# Nanobody variants against a nuclear transport factor 2 family protein

The target was a nuclear transport factor 2 family protein from Actinomycetota.

Target sequence: MTPQEIAEKHINAVSAGDPVLMAADYADDAILIRGSDTYFGKTEIYGYFKSVPERLGTAEVEFTNVEIKGNTIVFDWRISNSSANASGQDHLVIANGLIVKQEVFLKESDF

Starting nanobody, numbered sequentially along the chain: EVQLVESGGGLVQPGGSLRLSCAASGSISSFEIMAWYRQAPGKGRELVAGINLGGKIYYADSVKGRFTISRDNAKNTLYLQMNSLRPEDTAVYYCAFYQRSSVTGPVEPYWGQGTLVTVSS

The predicted pose of the binder on its target:
Amino acid sequence: MTPQEIAEKHINAVSAGDPVLMAADYADDAILIRGSDTYFGKTEIYGYFKSVPERLGTAEVEFTNVEIKGNTIVFDWRISNSSANASGQDHLVIANGLIVKQEVFLKESDF
Amino acid sequence: EVQLVESGGGLVQPGGSLRLSCAASGSISSFEIMAWYRQAPGKGRELVAGINLGGKIYYADSVKGRFTISRDNAKNTLYLQMNSLRPEDTAVYYCAFYQRSSVTGPVEPYWGQGTLVTVSS
């Protein structure tokens, strides 16, 4: 899959709240970094994604920008339909058609 | 700038032990993630063990209970203690040190040259 195809698939999986689909395009040895938390490998990343629907409750994730820079996907997001201020930017590195590294840069709130 | 040199590989019988070292040419105290990978001939590289800045440790299922990752910031060295070695552990082992990426894009990790571990009767 191209980085563009991965970005579209991942955004759709987040919108559907489907942790299996969210984790589908990650390499088995991928690393996800979010604040002080590190998720090593696809199994731990899947565990994090299983927590996402509960943490959101009735709020939804809005993707406000998606940019492809070579083998890196950059997307900006915010929590919509909520009074809470939460936003961030994610950098996803793609290798061999899979996400191998993701770094979450939180801009507002402790989502 | 930071150079990583692995050592401690070699030939060992099944059930034996080896201790791998990854010596850094500079301070390791600011790296977000330090990890050991391995690559057997004709296979993809796999993550074996990792440690983050906060001390969280990860092991691949295939090595859990047999391998122990540790670091010594005073010596700028990452270690992998490998016990109860099996023929399936035969591979070139690499250390990788990950910096925090900037908002302008990811920064590639530093890699060592690799050290060969052969487990054979």
């Amino acid at each position: 899959m191209t980085p563009q195809e991965i970005a579209e698939k991942h955004i759709n999986a987040v919108s559907a709240g489907d942790p299996v689909l969210m984790a589908a395009d990650y390499a088995d040895d991928a690393i996800l970094i979010r604040g002080s938390d590190t998720y090593f490998g696809k199994t731990e990343i899947y565990g994090y994604f299983k927590s996402v629907p509960e943490r959101l409750g009735t709020a939804e994730v809005e993707f406000t920008n998606v940019e492809i820079k070579g083998n890196t996907i950059v997307f900006d997001w915010r929590i919509s339909n909520s009074s809470a201020n939460a936003s961030g930017q994610d950098h996803l590195v793609i290798a061999n058609g899979l996400i191998v590294k993701q770094e979450v840069f939180l801009k507002e709130s402790d989502f | 700038e930071v150079q990583l040199v692995e050592s401690g590989g070699g030939l060992v019988q099944p059930g034996g032990s080896l201790r791998l070292s990854c010596a850094a040419s500079g301070s390791i105290s600011s790296f977000e993630i330090m990890a050991w990978y391995r690559q057997a001939p004709g296979k993809g590289r796999e993550l074996v063990a990792g440690i983050n800045l906060g001390g969280k440790i990860y092991y691949a299922d295939s090595v859990k209970g047999r391998f122990t990752i540790s670091r010594d910031n005073a010596k700028n060295t990452l270690y992998l203690q490998m016990n109860s070695l099996r023929p399936e552990d035969t591979a070139v082992y690499y250390c990788a040190f990950y910096q925090r990426s900037s908002v302008t894009g990811p920064v590639e990790p530093y890699w060592g040259q690799g050290t060969l571990v052969t487990v054979s009767s």

All structures and binding outcomes described here were computed, and none was measured.

## Gly105 to Val

The first candidate changed binder Gly105, a CDR3 residue without steady target contact, to Val. Predicted binding was improved, and this became the baseline. Valine made no lasting contact either, but may have helped by restricting the loop's flexibility.

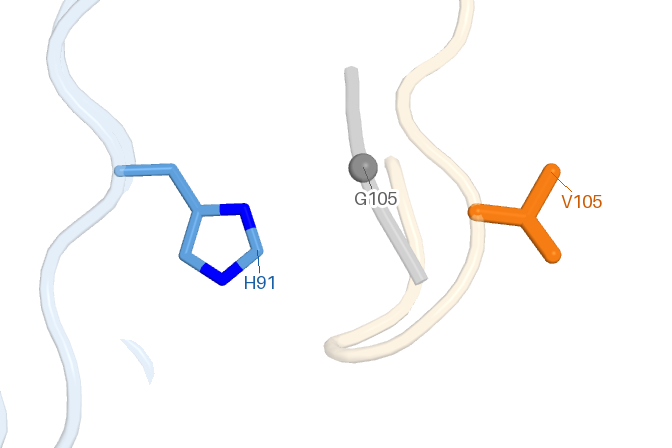
Gly105 to Val beside target His91, with the old side chain gray, the new one orange and target residues blue. Here and below, any dashes link polar atoms that lie close in one sampled model; the text follows the consensus of the predictions, so the two can differ.

## Gly54 to Ala and Pro106 to Leu

Neither Gly54 in CDR2 nor Pro106 in CDR3 steadily touched the target in this baseline. With Ala and Leu in their places, the modelled interaction got stronger, and both were retained. Ala54 grazed target Ser36 and Leu106 packed against target Val93, so added nonpolar contact may have helped.

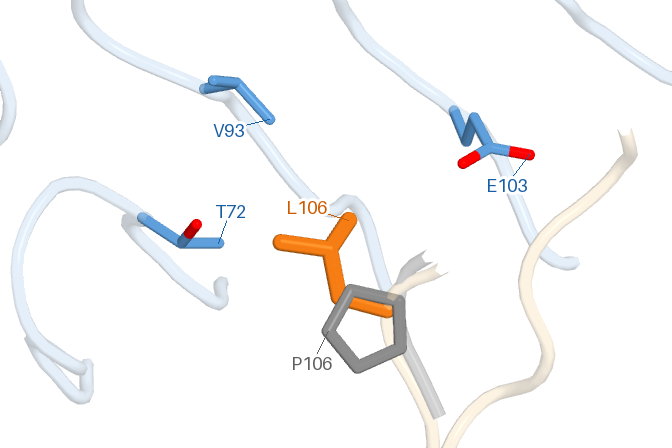
Pro106 to Leu, with target Thr72, Val93 and Glu103.

## Val103 to Pro

Binder Val103 in CDR3 lay against target Gln89 and Phe105. Proline was predicted to boost binding and was carried forward. It kept only the Phe105 contact, suggesting a benefit from stiffening the backbone.

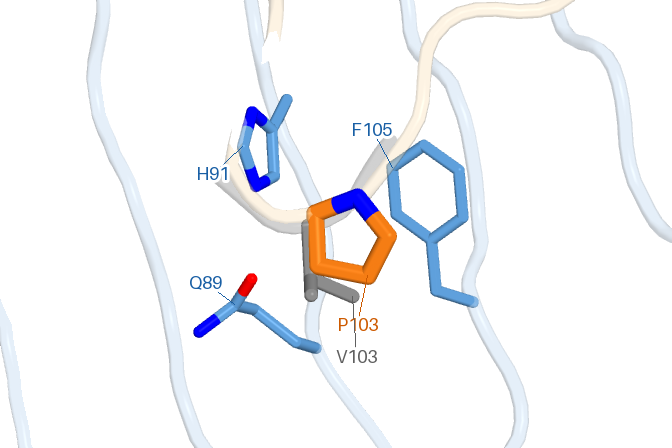
Val103 to Pro, with target Gln89, His91 and Phe105.

## Leu106 to Pro

This candidate returned Leu106, now in light contact with target Thr72, Val93 and Glu103, to Pro. The modelled interface deteriorated, so leucine stayed. Proline found no steady partner, and binder Arg100 lost its packing on target Ile33 and its salt bridge to target Glu103. Leucine apparently helped position this version of the loop.

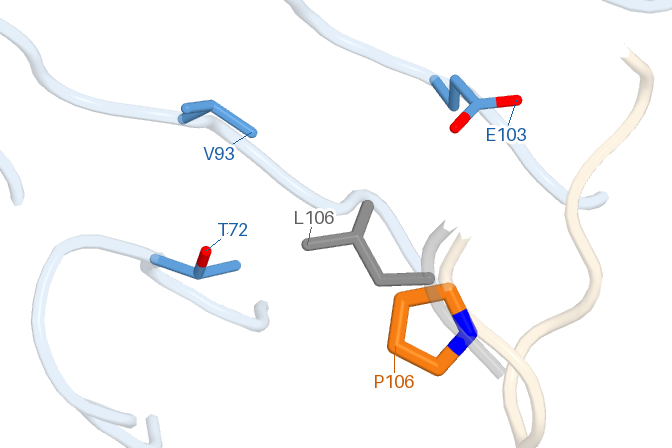
Leu106 to Pro, with target Thr72, Val93 and Glu103.

## Leu53 to Lys, Leu106 to Pro and Val107 to Thr

The same reversion was combined with changes at Leu53, a CDR2 residue without steady contact, and Val107, whose backbone hydrogen-bonded to target Lys101. Predicted binding was reduced, and the baseline stood. Lys53 and Pro106 made no stable contact, and Thr107 only brushed Lys101. Binder Ile33 gained packing on target Ile31, but Arg100 suffered the same losses, again suggesting a displaced CDR3.

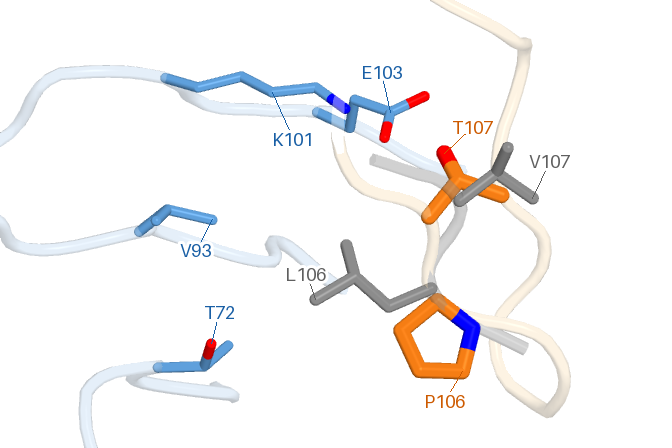
Leu106 to Pro and Val107 to Thr, with target Thr72, Val93, Lys101 and Glu103.

## Val107 to Thr

Val107, with its backbone bond to target Lys101, was next changed to Thr alone. Predicted binding was much weaker, and the change was dropped. No reliable binding arrangement emerged, leaving unexplained why exchanging a methyl for a hydroxyl mattered so much.

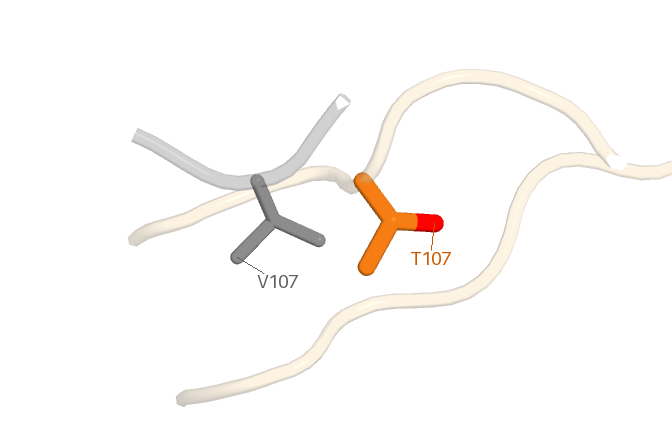
Val107 to Thr, with no target residue near enough to draw.

## Ser101 to Pro, Ser102 to Glu and Pro109 to Val

In CDR3, Ser101 hydrogen-bonded to target Glu103 through backbone and side chain, Ser102 grazed target His91 and Phe105, and Pro109 had no steady partner. Changing all three left predicted binding essentially unchanged, and the baseline was kept. None of the new residues held a contact, and several neighbouring interactions disappeared. New packing by binder Arg100 and Leu106 on target Phe105, and by Leu106 on Glu103, may have compensated.

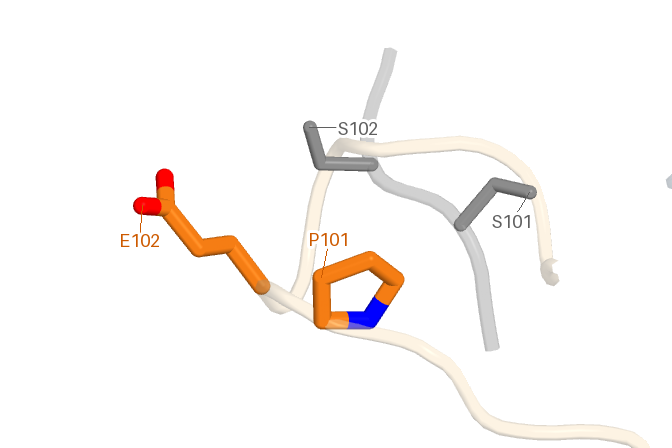
Ser101 to Pro and Ser102 to Glu, with the old binder laid onto the new pose and no target residue near enough to draw.

## Leu106 to Pro and Val107 to Thr

These two changes were paired on their own, replacing the residues that touched target Thr72, Val93, Glu103 and Lys101. The modelled interaction got far weaker, and the pair was set aside. Pro106 had no steady contact and Thr107 merely skimmed Lys101. Binder Arg100 lost its hold on target Ile33, Glu103 and the Val104 backbone, which probably contributed.

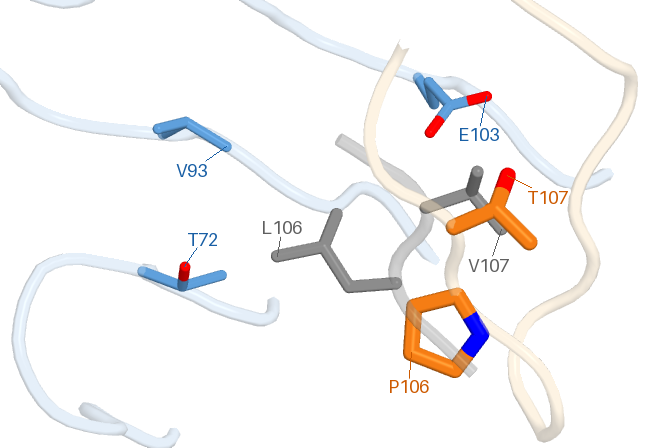
Leu106 to Pro and Val107 to Thr, with target Thr72, Val93 and Glu103.

## Tyr58 to Phe and Tyr98 to Glu

Tyr58 in CDR2 rested on target Phe40, and Tyr98 in CDR3 on target Ile31 and Lys101. Their replacement was predicted to diminish binding sharply and was not kept. Phe58 preserved its packing, while Glu98 formed a salt bridge to Lys101 and binder Val107 lost its bond there. Although binder Ile33 now reached Ile31, losing the aromatic ring at 98 seemed the likelier cause.

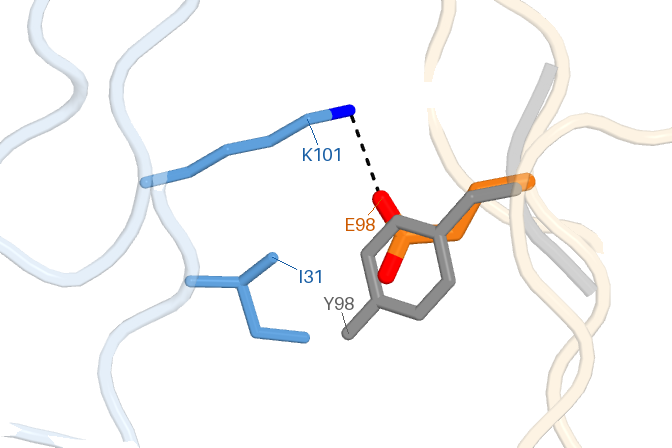
Tyr98 to Glu, with target Ile31 and Lys101.

## Arg100 to Gln

Binder Arg100 packed on target Ile33, hydrogen-bonded to the Gly35 and Val104 backbones, and formed a salt bridge with Glu103. With Gln, predicted binding was weaker, so arginine remained. The shorter, neutral side chain only brushed Gly35 and Glu103, suggesting that reach and positive charge mattered.

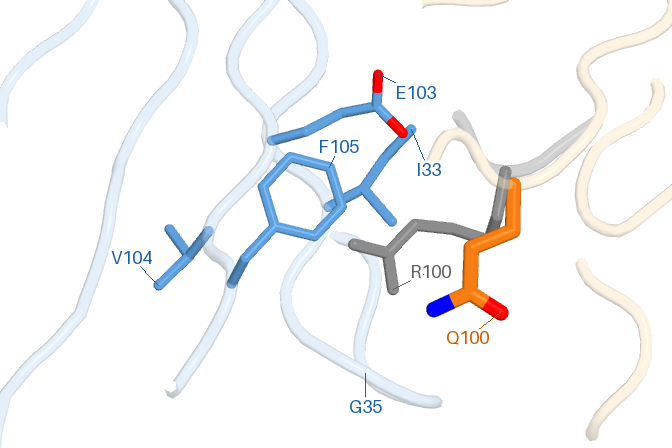
Arg100 to Gln, with target Ile33, Gly35, Glu103, Val104 and Phe105.

## Ser102 to Asp

Binder Ser102, lightly touching target His91 and Phe105, became Asp. The modelled interface deteriorated, and serine was retained. Aspartate grazed only Phe105, and Arg100 lost its bond to the target's Val104 backbone. A local loop shift was plausible, since negative charge here had been tolerated in the candidate carrying Glu102.

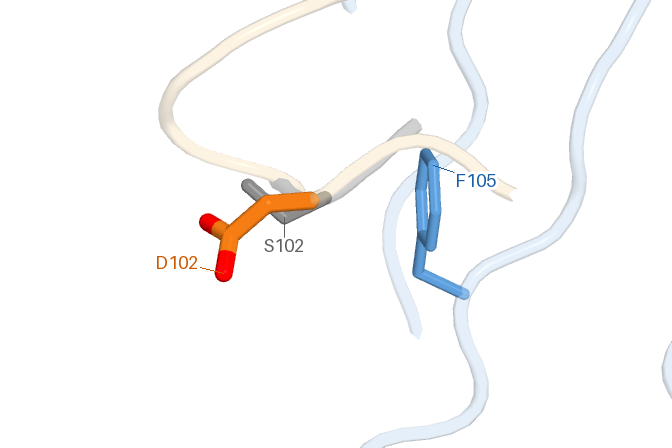
Ser102 to Asp, with target Phe105.

## Ile33 to Val, Ala54 to Gly and Ser101 to Met

Binder Ile33 in CDR1 packed on target Ile33, Thr38 and Phe40, Ala54 grazed Ser36, and Ser101 bonded to Glu103. Together, the three changes greatly reduced predicted binding and were discarded. Val33 kept the same partners, and Gly54 lost contact. Met101 packed on target Lys101 and Glu103, retaining the backbone bond but not the side-chain one. These modest differences did not explain so large a decline.

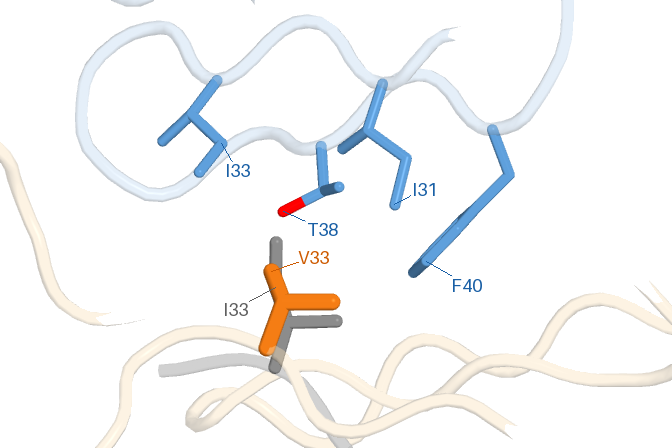
Ile33 to Val, with target Ile31, Ile33, Thr38 and Phe40.

## Ile51 to Leu, Asn52 to Ser and Tyr58 to Trp

In CDR2, Ile51 brushed target Phe40 and Tyr58 packed on it, while Asn52 hydrogen-bonded to target Thr38 and the Ser36 backbone. The modelled interaction got weaker with these changes, and none was adopted. All three new residues touched Phe40, with Trp58 also bonding to its backbone, and framework Leu47 moved toward target Asp29 and Ile31. Losing the Asn52 bonds and the Arg100 salt bridge may have outweighed the gains.

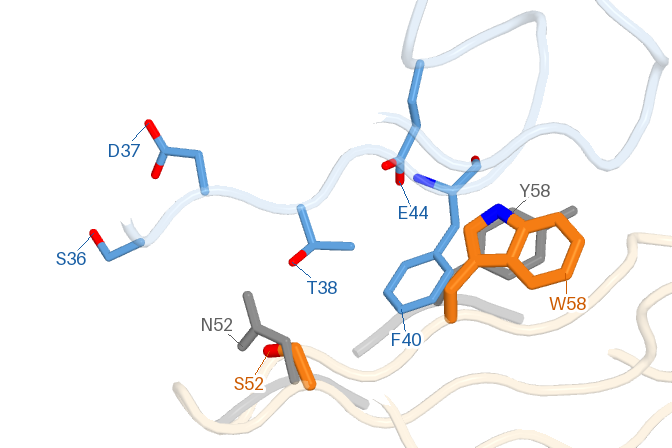
Asn52 to Ser and Tyr58 to Trp, with target Ser36, Asp37, Thr38, Phe40 and Glu44.

## Gly50 to Ser, Gln99 to Lys and Pro103 to Phe

Binder Gly50 lay just against target Phe40, Gln99 grazed target Lys101 and Glu103, and binder Pro103 packed on target Phe105. Predicted binding fell steeply when all three changed, and the baseline held. The model found no dependable pose. Crowding by larger side chains was possible, but no single change could be blamed.

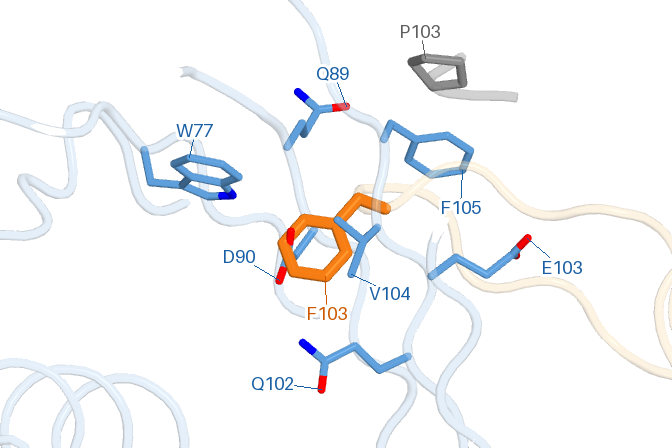
Pro103 to Phe, laid onto the earlier design's pose, with target Trp77, Gln89, Glu103 and Phe105.

## Ile51 to Pro

Ile51, in marginal contact with target Phe40, was changed to Pro. This was predicted to diminish binding severely and was rejected. The binder's placement became uncertain, perhaps because proline, lacking an amide hydrogen, disrupted the strand leading into CDR2.

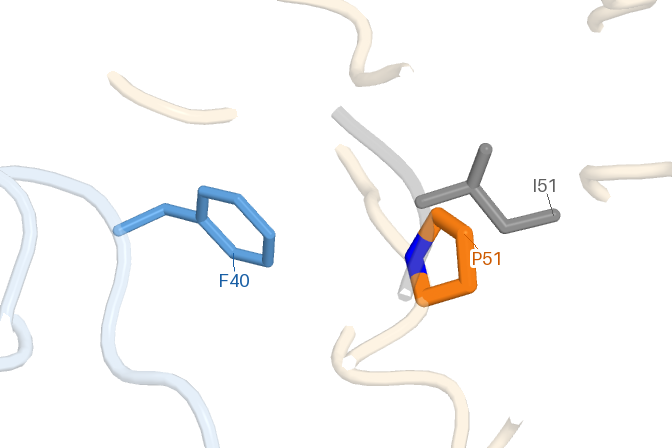
Ile51 to Pro, with target Phe40.

## Leu106 to Pro, Val107 to Thr and Pro109 to Val

Leu106 still grazed target Thr72, Val93 and Glu103, Val107 bonded to target Lys101, and Pro109 lacked steady contact. With all three changed, the modelled interface improved, giving a new baseline. Pro106 packed on target His91 and Phe105, and Thr107 hydrogen-bonded to Lys101 and Glu103 through both backbone and side chain. Arg100 kept its salt bridge but lost its Ile33 and Val104 contacts, and binder Ser101 lost its backbone bond.

Val109 only brushed Lys101, yet it alone separated this candidate from the poorly performing Pro106 and Thr107 pair. Removing Pro109 probably freed the loop to settle differently.

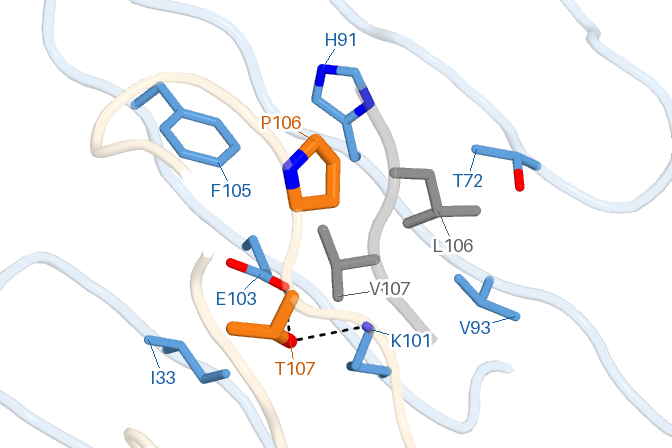
Leu106 to Pro and Val107 to Thr, with target His91, Lys101, Glu103 and Phe105.

## The resulting design and the target's preferences

That candidate was the best overall, with a confidently modelled interface and far stronger predicted binding than the start. It carried Ala54, Pro103, Val105, Thr107 and Val109, with the original Pro106 restored.

Final nanobody: EVQLVESGGGLVQPGGSLRLSCAASGSISSFEIMAWYRQAPGKGRELVAGINLAGKIYYADSVKGRFTISRDNAKNTLYLQMNSLRPEDTAVYYCAFYQRSSPTVPTEVYWGQGTLVTVSS

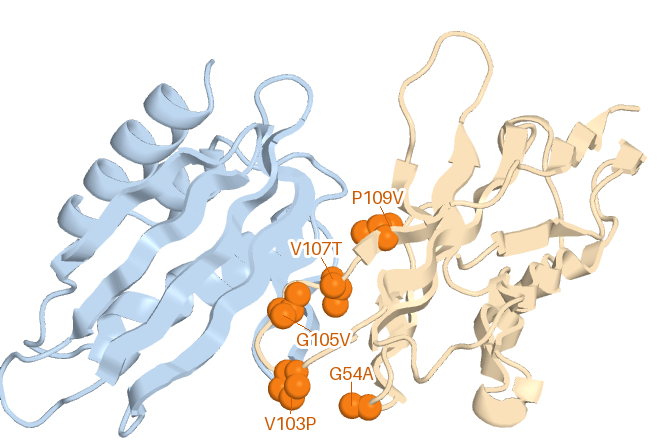
The final complex, with the target pale blue, the binder pale orange and side chains that differ from the start as orange spheres.

The predictions favored hydrophobic and aromatic side chains around target Ile31, Ile33 and Phe40, supplied by binder Ile33, Leu47, Tyr58 and Tyr98. Beside that patch, they favored polar partners: Asn52 for target Ser36 and Thr38, and Lys56 for target Glu44. In CDR3, they favored a long positive side chain at 100 for target Glu103, proline at binder position 103 and valine at 105.

Pro106 against target His91 and Phe105, and Thr107 against Lys101 and Glu103, were favored together only alongside Val109. The predictions argued against introducing that pair with Pro109 in place, and against Pro51, Gln100 or Asp102. Less certainly, because other changes accompanied them, they disfavored an acid at 98 and a shorter side chain at 52.